Researcher: The surface in question is a patch of helices and neighbouring loops on the nitrogen assimilation regulatory protein from Tautonia, and a nanobody covers it.

The target sequence is: MRTLLSDPEGADASSGNSPPFILLVDDDPTGRQAIACLLLDAGMRCVAVGSGDEALDLCGDRIPRLVITDLCMPGLDGRGLGLRLRARFPTLGLILITAESLDDSQLGELRHTFDDVQRKPVDCVRFLDRVCHLAD

The starting nanobody is: QVQLQESGGGLVQPGGSLRLSCAASGFTFSLRFMRWYRQAPGEEREFVAFINLSGSIINYADSVKGRFTISRDNGKNTLYLQMNSLKPEDTAVYFCVALNLFRPGSWGQGTQVTVSS

Co-folded model of the target and the binder:
Amino acid sequence: MRTLLSDPEGADASSGNSPPFILLVDDDPTGRQAIACLLLDAGMRCVAVGSGDEALDLCGDRIPRLVITDLCMPGLDGRGLGLRLRARFPTLGLILITAESLDDSQLGELRHTFDDVQRKPVDCVRFLDRVCHLAD
Amino acid sequence: QVQLQESGGGLVQPGGSLRLSCAASGFTFSLRFMRWYRQAPGEEREFVAFINLSGSIINYADSVKGRFTISRDNGKNTLYLQMNSLKPEDTAVYFCVALNLFRPGSWGQGTQVTVSS
């Protein structure tokens, strides 16, 4: 794991640049808070927003190291968000999480856009291992 | 507050073995990535070993591969480093580190390992 082999010492030599972050996108406040707390407990900073449009606006200002998005959201949904982010930032890590039951064909299609697709509730160990790997 | 306390260091002859322990408290140990680093006098800190949350992914520095084994016991909130076939070059203060992504890690106080005849 590249990120874990290069311990990020001195990240707060904090000369006024915003620190790197993970962007979490979920319109459900309860689900959003649960994932945000899991990340924080694992020592991982995140910024959480409630819509795909908010996520795009934020990426216009500051590019996150990784985006974690729910699939089903009003307006710009997770698939639409992922397609736009992949087109603009081809190497940006993208994880999709969803409560939806998806068949193998649907999962395969989503994996063309997303580096990982996981169902809620996430397996905490597997989820955090993937987050750390992709946020590198 | 993250608290890490290393122990198990000491003086050992070349070819000998030591087992280091790192007792952790003040955080959810099972959800934190852990590393061992070492620092010899006058040198910069050097990566030694890494272990993920479950212990299923482990990486070593080339200089210790095959001689050192990192492990963790999430039930006891303890990280371990088994050091075999010790060499004088392994003389250093050894630190356990709880990773913080994008921020400096949380470090223990260190334990001295001295390999000398």
């Amino acid at each position: 794991m590249r990120t874990l082999l290069s311990d990020p010492e001195g990240a707060d030599a904090s000369s006024g640049n915003s620190p790197p972050f993970i962007l979490l996108v979920d319109d459900d406040p309860t689900g959003r808070q649960a994932i945000a707390c899991l990340l924080l407990d694992a020592g991982m900073r995140c910024v959480a927003v409630g819509s795909g449009d908010e996520a795009l606006d934020l990426c216009g200002d500051r590019i996150p190291r990784l985006v974690i998005t729910d699939l089903c959201m009003p307006g710009l949904d997770g698939r639409g968000l992922g397609l736009r982010l992949r087109a603009r930032f081809p190497t940006l890590g993208l994880i999709l999480i969803t409560a939806e039951s998806l068949d193998d064909s649907q999962l395969g299609e989503l994996r063309h856009t997303f580096d990982d697709v996981q169902r809620k509730p996430v397996d905490c160990v597997r989820f955090l291992d993937r987050v750390c790997h992709l946020a590198d | 507050q993250v608290q890490l306390q290393e122990s198990g260091g000491g003086l050992v002859q070349p070819g000998g073995s030591l087992r280091l322990s790192c007792a952790a408290s003040g955080f959810t140990f099972s959800l934190r990535f852990m590393r061992w680093y070492r620092q010899a006098p006058g040198e910069e800190r050097e990566f030694v070993a890494f272990i993920n949350l479950s212990g299923s992914i482990i990486n070593y520095a080339d200089s210790v591969k095959g001689r050192f084994t990192i492990s963790r016991d999430n039930g006891k909130n303890t990280l371990y480093l088994q050091m075999n076939s010790l060499k004088p070059e392994d003389t250093a203060v050894y630190f356990c580190v709880a990773l913080n992504l994008f921020r400096p890690g949380s470090w223990g106080q260190g334990t001295q390992v001295t390999v000398s005849s």

How do they meet?

Modeller: All structures and binding outcomes here are computed, not measured. Numbering runs sequentially along each chain, without an antibody scheme. In the binder's CDR1, Leu31 rests on target Leu128, Arg32 on target Ala42 and Gly43, and Phe33 on target Met44 and Cys132. CDR2 meets the helix bearing target Asp129, while CDR3 lies along the target's Gly43 loop and sets binder Phe102 against target Pro20, Phe21 and Arg65.

Researcher: Does R35I+N52P+N59S+L99T bind more tightly or more loosely than the start?

Modeller: Far more loosely, by prediction. Binder Arg35 originally hydrogen-bonds to the backbone of target Leu4, and binder Asn52 to target Asp129, while binder Asn59 and Leu99 make little or no contact. Isoleucine and proline side chains cannot supply those bonds, which may matter, but the variant has no reliable pose to inspect.

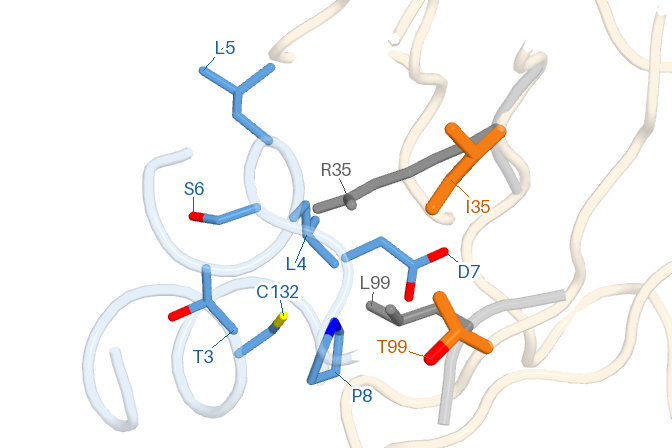
R35I and L99T are laid onto the earlier pose near target Leu4, Leu5 and Cys132, with old side chains gray, new ones orange and target residues blue. Only one of the repeated predictions is pictured each time, with dashes for its possible hydrogen bonds; a bond that most other predictions lack is treated as absent in the text.

Researcher: Does N100T+R103S leave affinity intact?

Modeller: No, predicted affinity drops sharply. In CDR3, Asn100 grazes target Gly43, and Arg103 sits near the similarly charged target Arg45. Removing that repulsion sounds helpful, yet no dependable pose emerges, and the old contacts don't explain the loss.

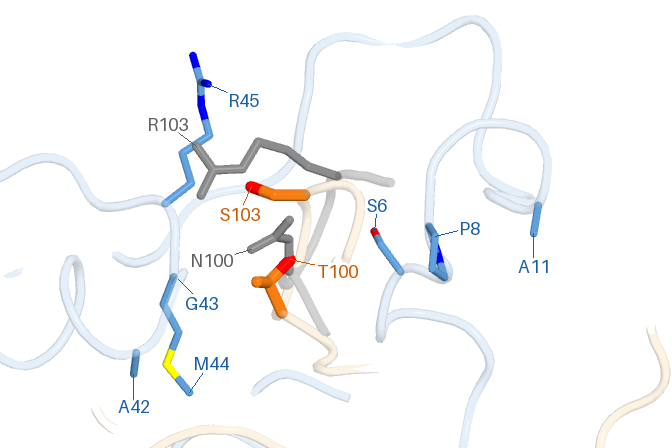
R103S and N100T are shown near target Ala42, Gly43, Met44 and Arg45.

Researcher: How does F33R+R35H+N52S+L101Y alter recognition of the target?

Modeller: Predicted recognition worsens greatly. This changes the binder's Phe33 packing, its hydrogen-bonding Arg35 and Asn52, and its Leu101, which lies on target Met44 and pairs backbones with target Gly43. The new placement is uncertain, and no single mutation can be blamed.

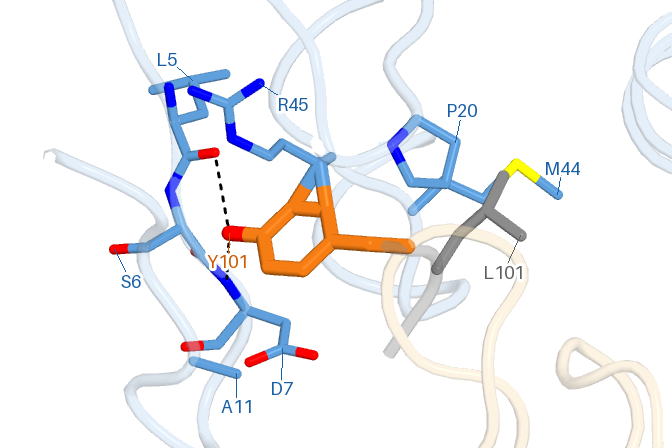
L101Y is shown with target Pro20, Met44 and Arg45.

Researcher: True or false: R35V+L101Y binds less tightly than the running best.

Modeller: True, much less tightly in the prediction, with no settled pose. Valine cannot reproduce binder Arg35's bond to target Leu4, and tyrosine may be too bulky for binder Leu101's place on target Met44. Either could be responsible.

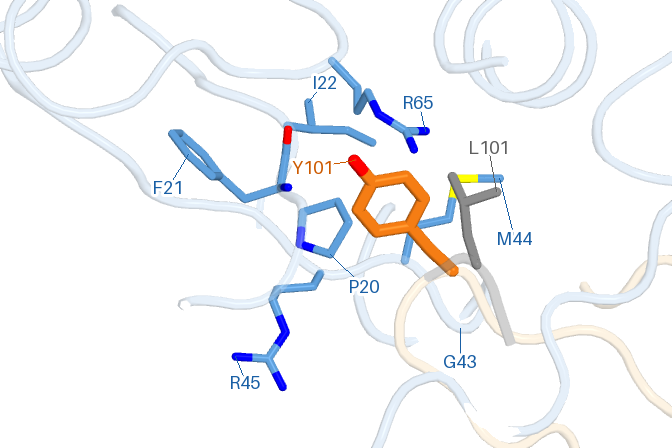
L101Y is overlaid on the earlier pose beside target Gly43, Met44 and Arg45.

Researcher: Is L53P+N59Q+L101E+P104F tighter or looser?

Modeller: It is predicted to be far looser. Binder Leu53 covers target Val125 and Leu128, and binder Leu101 covers target Met44. Binder Pro104 only skims the target's N-terminal stretch, and binder Asn59 has no steady partner. Trading both leucines for proline and a charge plausibly spoils hydrophobic packing, though no trustworthy pose confirms it.

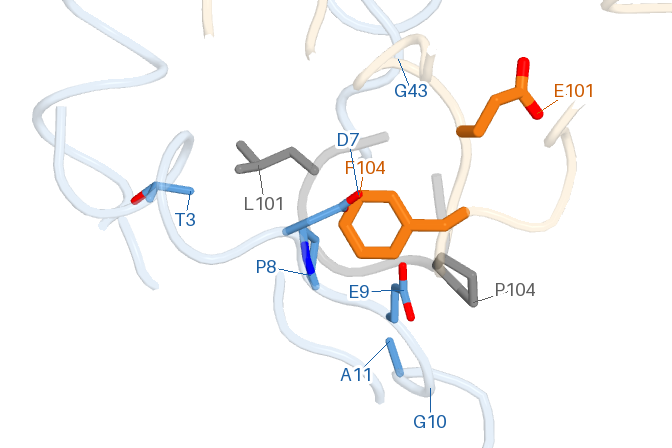
L101E and P104F are placed on the earlier pose near target Pro8, Glu9 and Gly43.

Researcher: Does L31Y+F33R+L53F+R103L preserve affinity?

Modeller: Predicted affinity actually increases, making this the running best. The pose shifts, and binder Tyr31 reaches beyond target Leu128 to Leu38, Ala42 and Cys124. Binder Phe53 lies on target Leu128, Asp129 and Cys132, while binder Leu103 removes the like charge beside target Arg45. Binder Arg33 keeps target Cys132 but loses Met44, and binder Arg32 trades packing on target Gly43 for a hydrogen bond to the Ala42 backbone. Broader aromatic coverage and less repulsion probably help, but their shares cannot be separated.

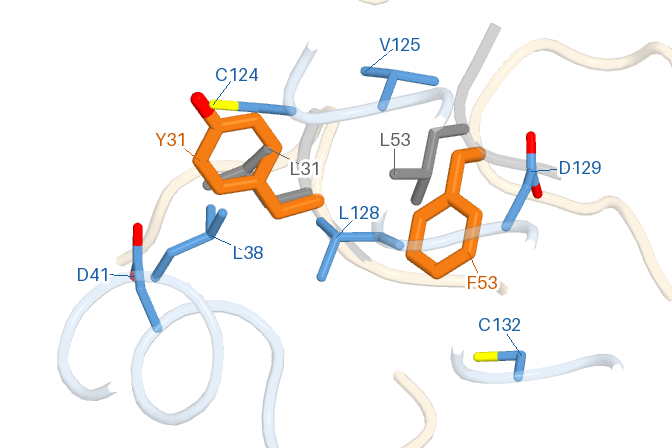
L31Y and L53F are shown against target Leu38, Cys124, Leu128, Asp129 and Cys132.

Researcher: What does adding S30V do to recognition?

Modeller: Modelled recognition worsens. Serine and valine at this CDR1 position both just brush target Val125, and binder Leu101 gains contact with target Cys132. These contacts don't account for the decline.

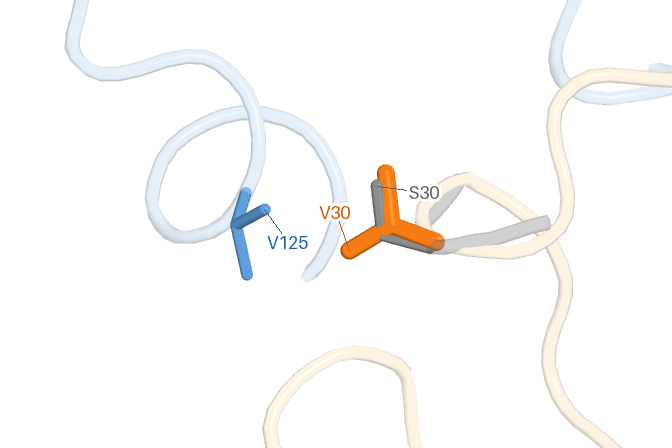
S30V is shown beside target Val125.

Researcher: True or false: N100L+G105Y weakens binding.

Modeller: True, predicted binding is far weaker. Binder Asn100 rests against target Gly43, and binder Gly105 grazes target Asp7. Bulkier groups might crowd or reshape CDR3, but the variant cannot be placed reliably.

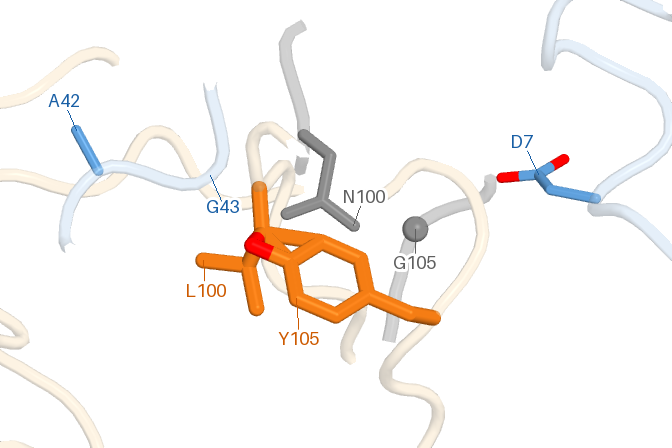
N100L and G105Y are laid onto the earlier pose near target Asp7, Ala42 and Gly43.

Researcher: Does L99A+N100G bind more tightly or more loosely?

Modeller: Much more tightly, by prediction, and both mutations carry forward. Binder Ala99 and Gly100 hardly touch the target, but the pose shifts. Binder Leu101 adds a backbone hydrogen bond with target Arg45 and packing on Cys132, and binder Leu103 settles on target Met44. Smaller residues may let CDR3 lie closer along the target backbone. That apparently outweighs losing binder Asn52's bond to target Asp129 and binder Tyr31's contact with target Ala42.

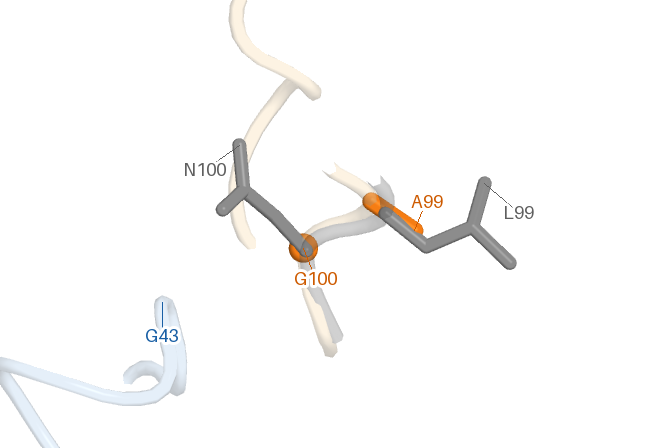
N100G and L99A are shown with target Gly43.

Researcher: Is affinity intact with Y31F+L101K?

Modeller: No, computed affinity drops. Binder Phe31 keeps tyrosine's packing partners. Binder Lys101 retains the backbone bonds and target Met44 contact, exchanges target Cys132 for Ala135, and forms salt bridges with target Asp12 and Asp136. Binder Asn52 even regains its hydrogen bond. The cost may lie in stripping water from lysine or losing the tyrosine hydroxyl; the contacts alone don't reveal it.

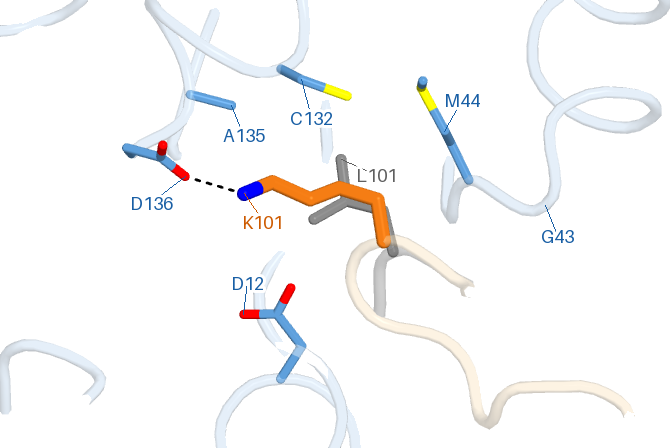
L101K is shown near target Asp12, Met44 and Asp136, with the old binder laid onto the new pose.

Researcher: How does T28N+R32T affect recognition?

Modeller: It becomes much worse in the prediction, leaving no credible pose. In the running best, binder Thr28 hydrogen-bonds to target Asp41, and binder Arg32 to the backbones of target Asp41 and Ala42. Threonine lacks arginine's reach and asparagine has a different geometry from threonine, so CDR1 probably loses its hold on this helix end.

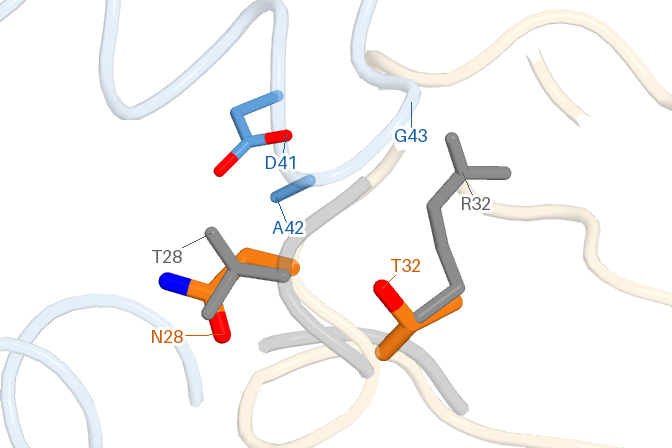
R32T and T28N are overlaid on the earlier pose beside target Asp41, Ala42 and Gly43.

Researcher: True or false: G105D binds less tightly than the running best.

Modeller: False; it is predicted to bind more tightly, and it is kept. Neither glycine nor aspartate at this CDR3 position has a steady target contact, although binder Tyr31 regains target Ala42. Aspartate might restrain the loop or improve the charge balance, but that is inference.

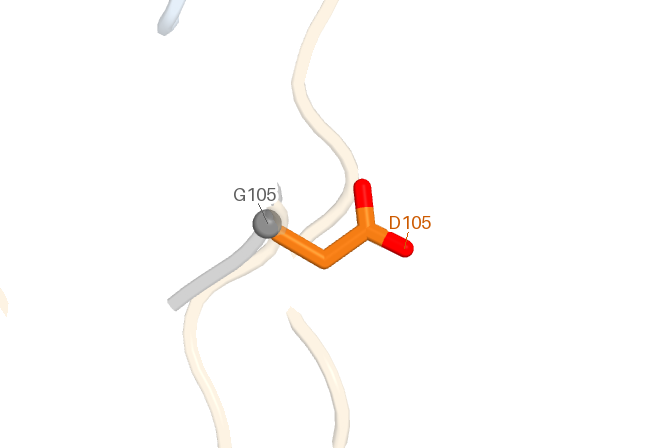
G105D is shown with no target residue close enough to draw.

Researcher: Is F53E+L103I tighter or looser?

Modeller: Far looser, as modelled. Binder Phe53 spans target Val125, Leu128, Asp129 and Cys132; glutamate gives up that packing and brings a negative charge near Asp129. The pose shifts, binder Ile103 lacks leucine's contact with target Met44, and binder Phe102 loses target Ile22. Repulsion and poorer packing could both contribute.

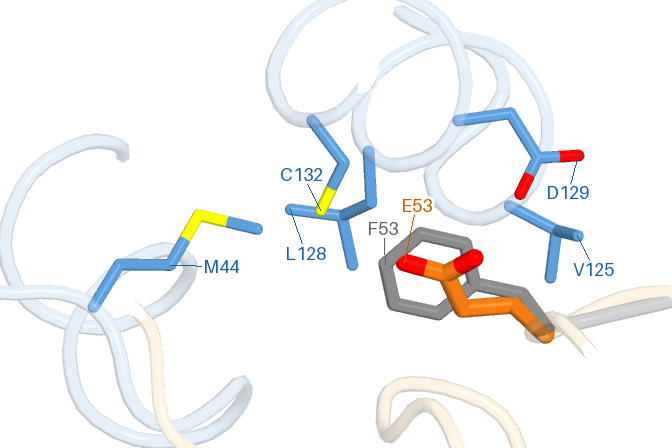
F53E is shown near target Val125, Leu128, Asp129 and Cys132, with the old binder laid onto the new pose.

Researcher: Does T28K+R32I leave affinity intact?

Modeller: No, expected affinity falls steeply, and the placement is unresolved. Isoleucine's side chain cannot donate binder Arg32's hydrogen bonds. Lysine might seem suited to target Asp41, but any attraction fails to rescue this pair.

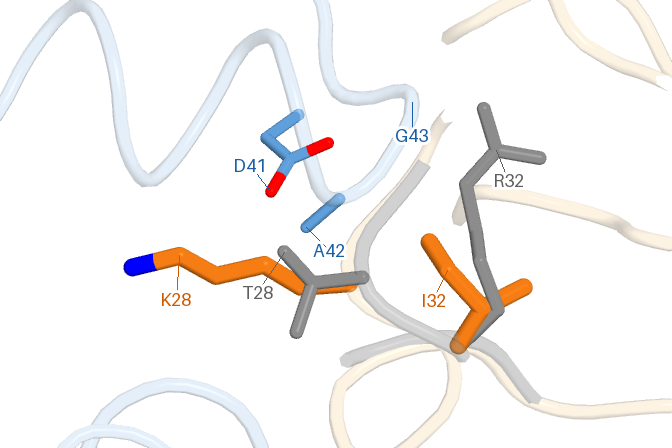
R32I and T28K are placed on the earlier pose by target Asp41, Ala42 and Gly43.

Researcher: How does Y31L+R33P+L103R+D105S change recognition?

Modeller: Predicted recognition deteriorates badly, with no convincing pose. The variant removes binder Tyr31's broad ring and the previously favorable Asp105, and restores a positive charge where binder Leu103 meets target Arg45. Proline also replaces binder Arg33 on target Cys132 and might distort the backbone. Any of these could contribute.

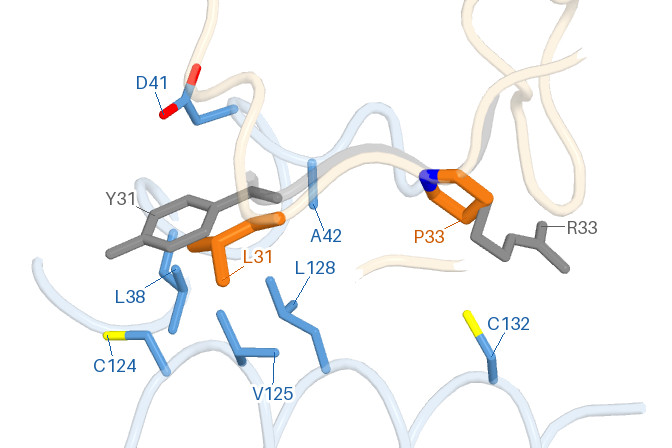
Y31L and R33P are laid onto the earlier pose near target Leu38, Leu128 and Cys132.

Researcher: True or false: S30V, on the present running best, weakens binding.

Modeller: False; predicted binding is roughly equal, so serine stays. Binder Val30 now sits against target Val125, which serine only grazes. That contact may offset whatever made valine unfavorable earlier, so a mutation's effect can depend on its background.

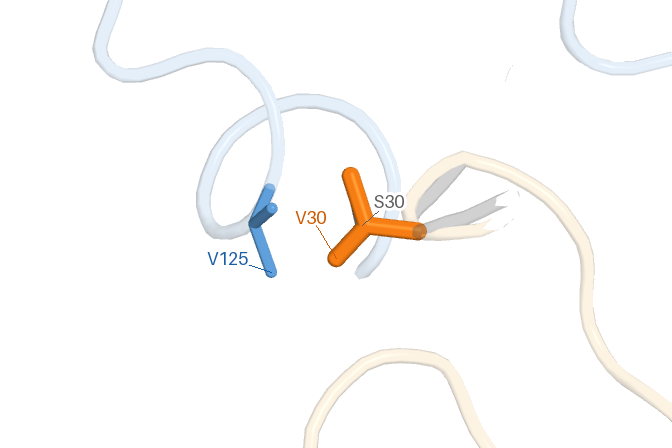
S30V is shown next to target Val125.

Researcher: Which design is best overall?

Modeller: The one carrying L31Y+F33R+L53F+L99A+N100G+R103L+G105D, which has a confidently modelled interface and is predicted to bind far better than the start.

Its sequence is: QVQLQESGGGLVQPGGSLRLSCAASGFTFSYRRMRWYRQAPGEEREFVAFINFSGSIINYADSVKGRFTISRDNGKNTLYLQMNSLKPEDTAVYFCVAAGLFLPDSWGQGTQVTVSS

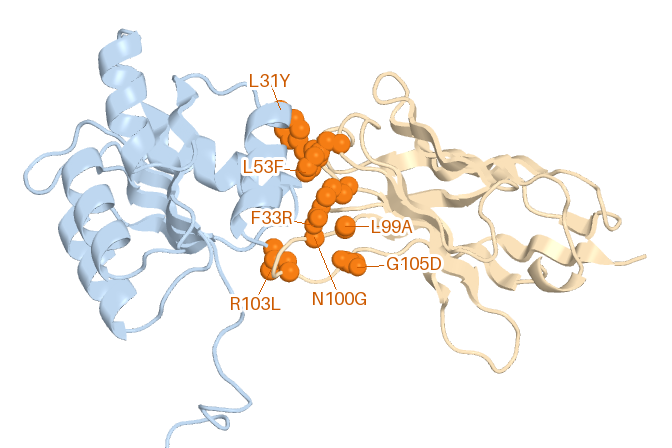
The whole final complex shows the target in pale blue and the binder in pale orange, with side chains that differ from the start as orange spheres.

Researcher: What does this target want from a binder?

Modeller: The predictions favor aromatic rings at binder positions 31 and 53, covering the helical surface around target Leu128, with binder Arg33 against target Cys132. They favor hydrogen bonds from binder Thr28 and Arg32 to the helix end at target Asp41 and Ala42. In CDR3, they favor hydrophobic Leu101 and Leu103 on target Met44, backbone pairing with target Gly43 and Arg45, and binder Phe102 against target Pro20, Phe21 and Ile22. Small residues at binder positions 99 and 100, and aspartate at 105, appear to help indirectly.

They disfavor variants that put like charges beside target Asp129 or Arg45, place a charge or tyrosine at binder position 101, introduce proline at contact sites, or replace the binder's Thr28 and Arg32 together. Most of that evidence comes from combined mutations, so it supports the overall pattern more firmly than any single substitution.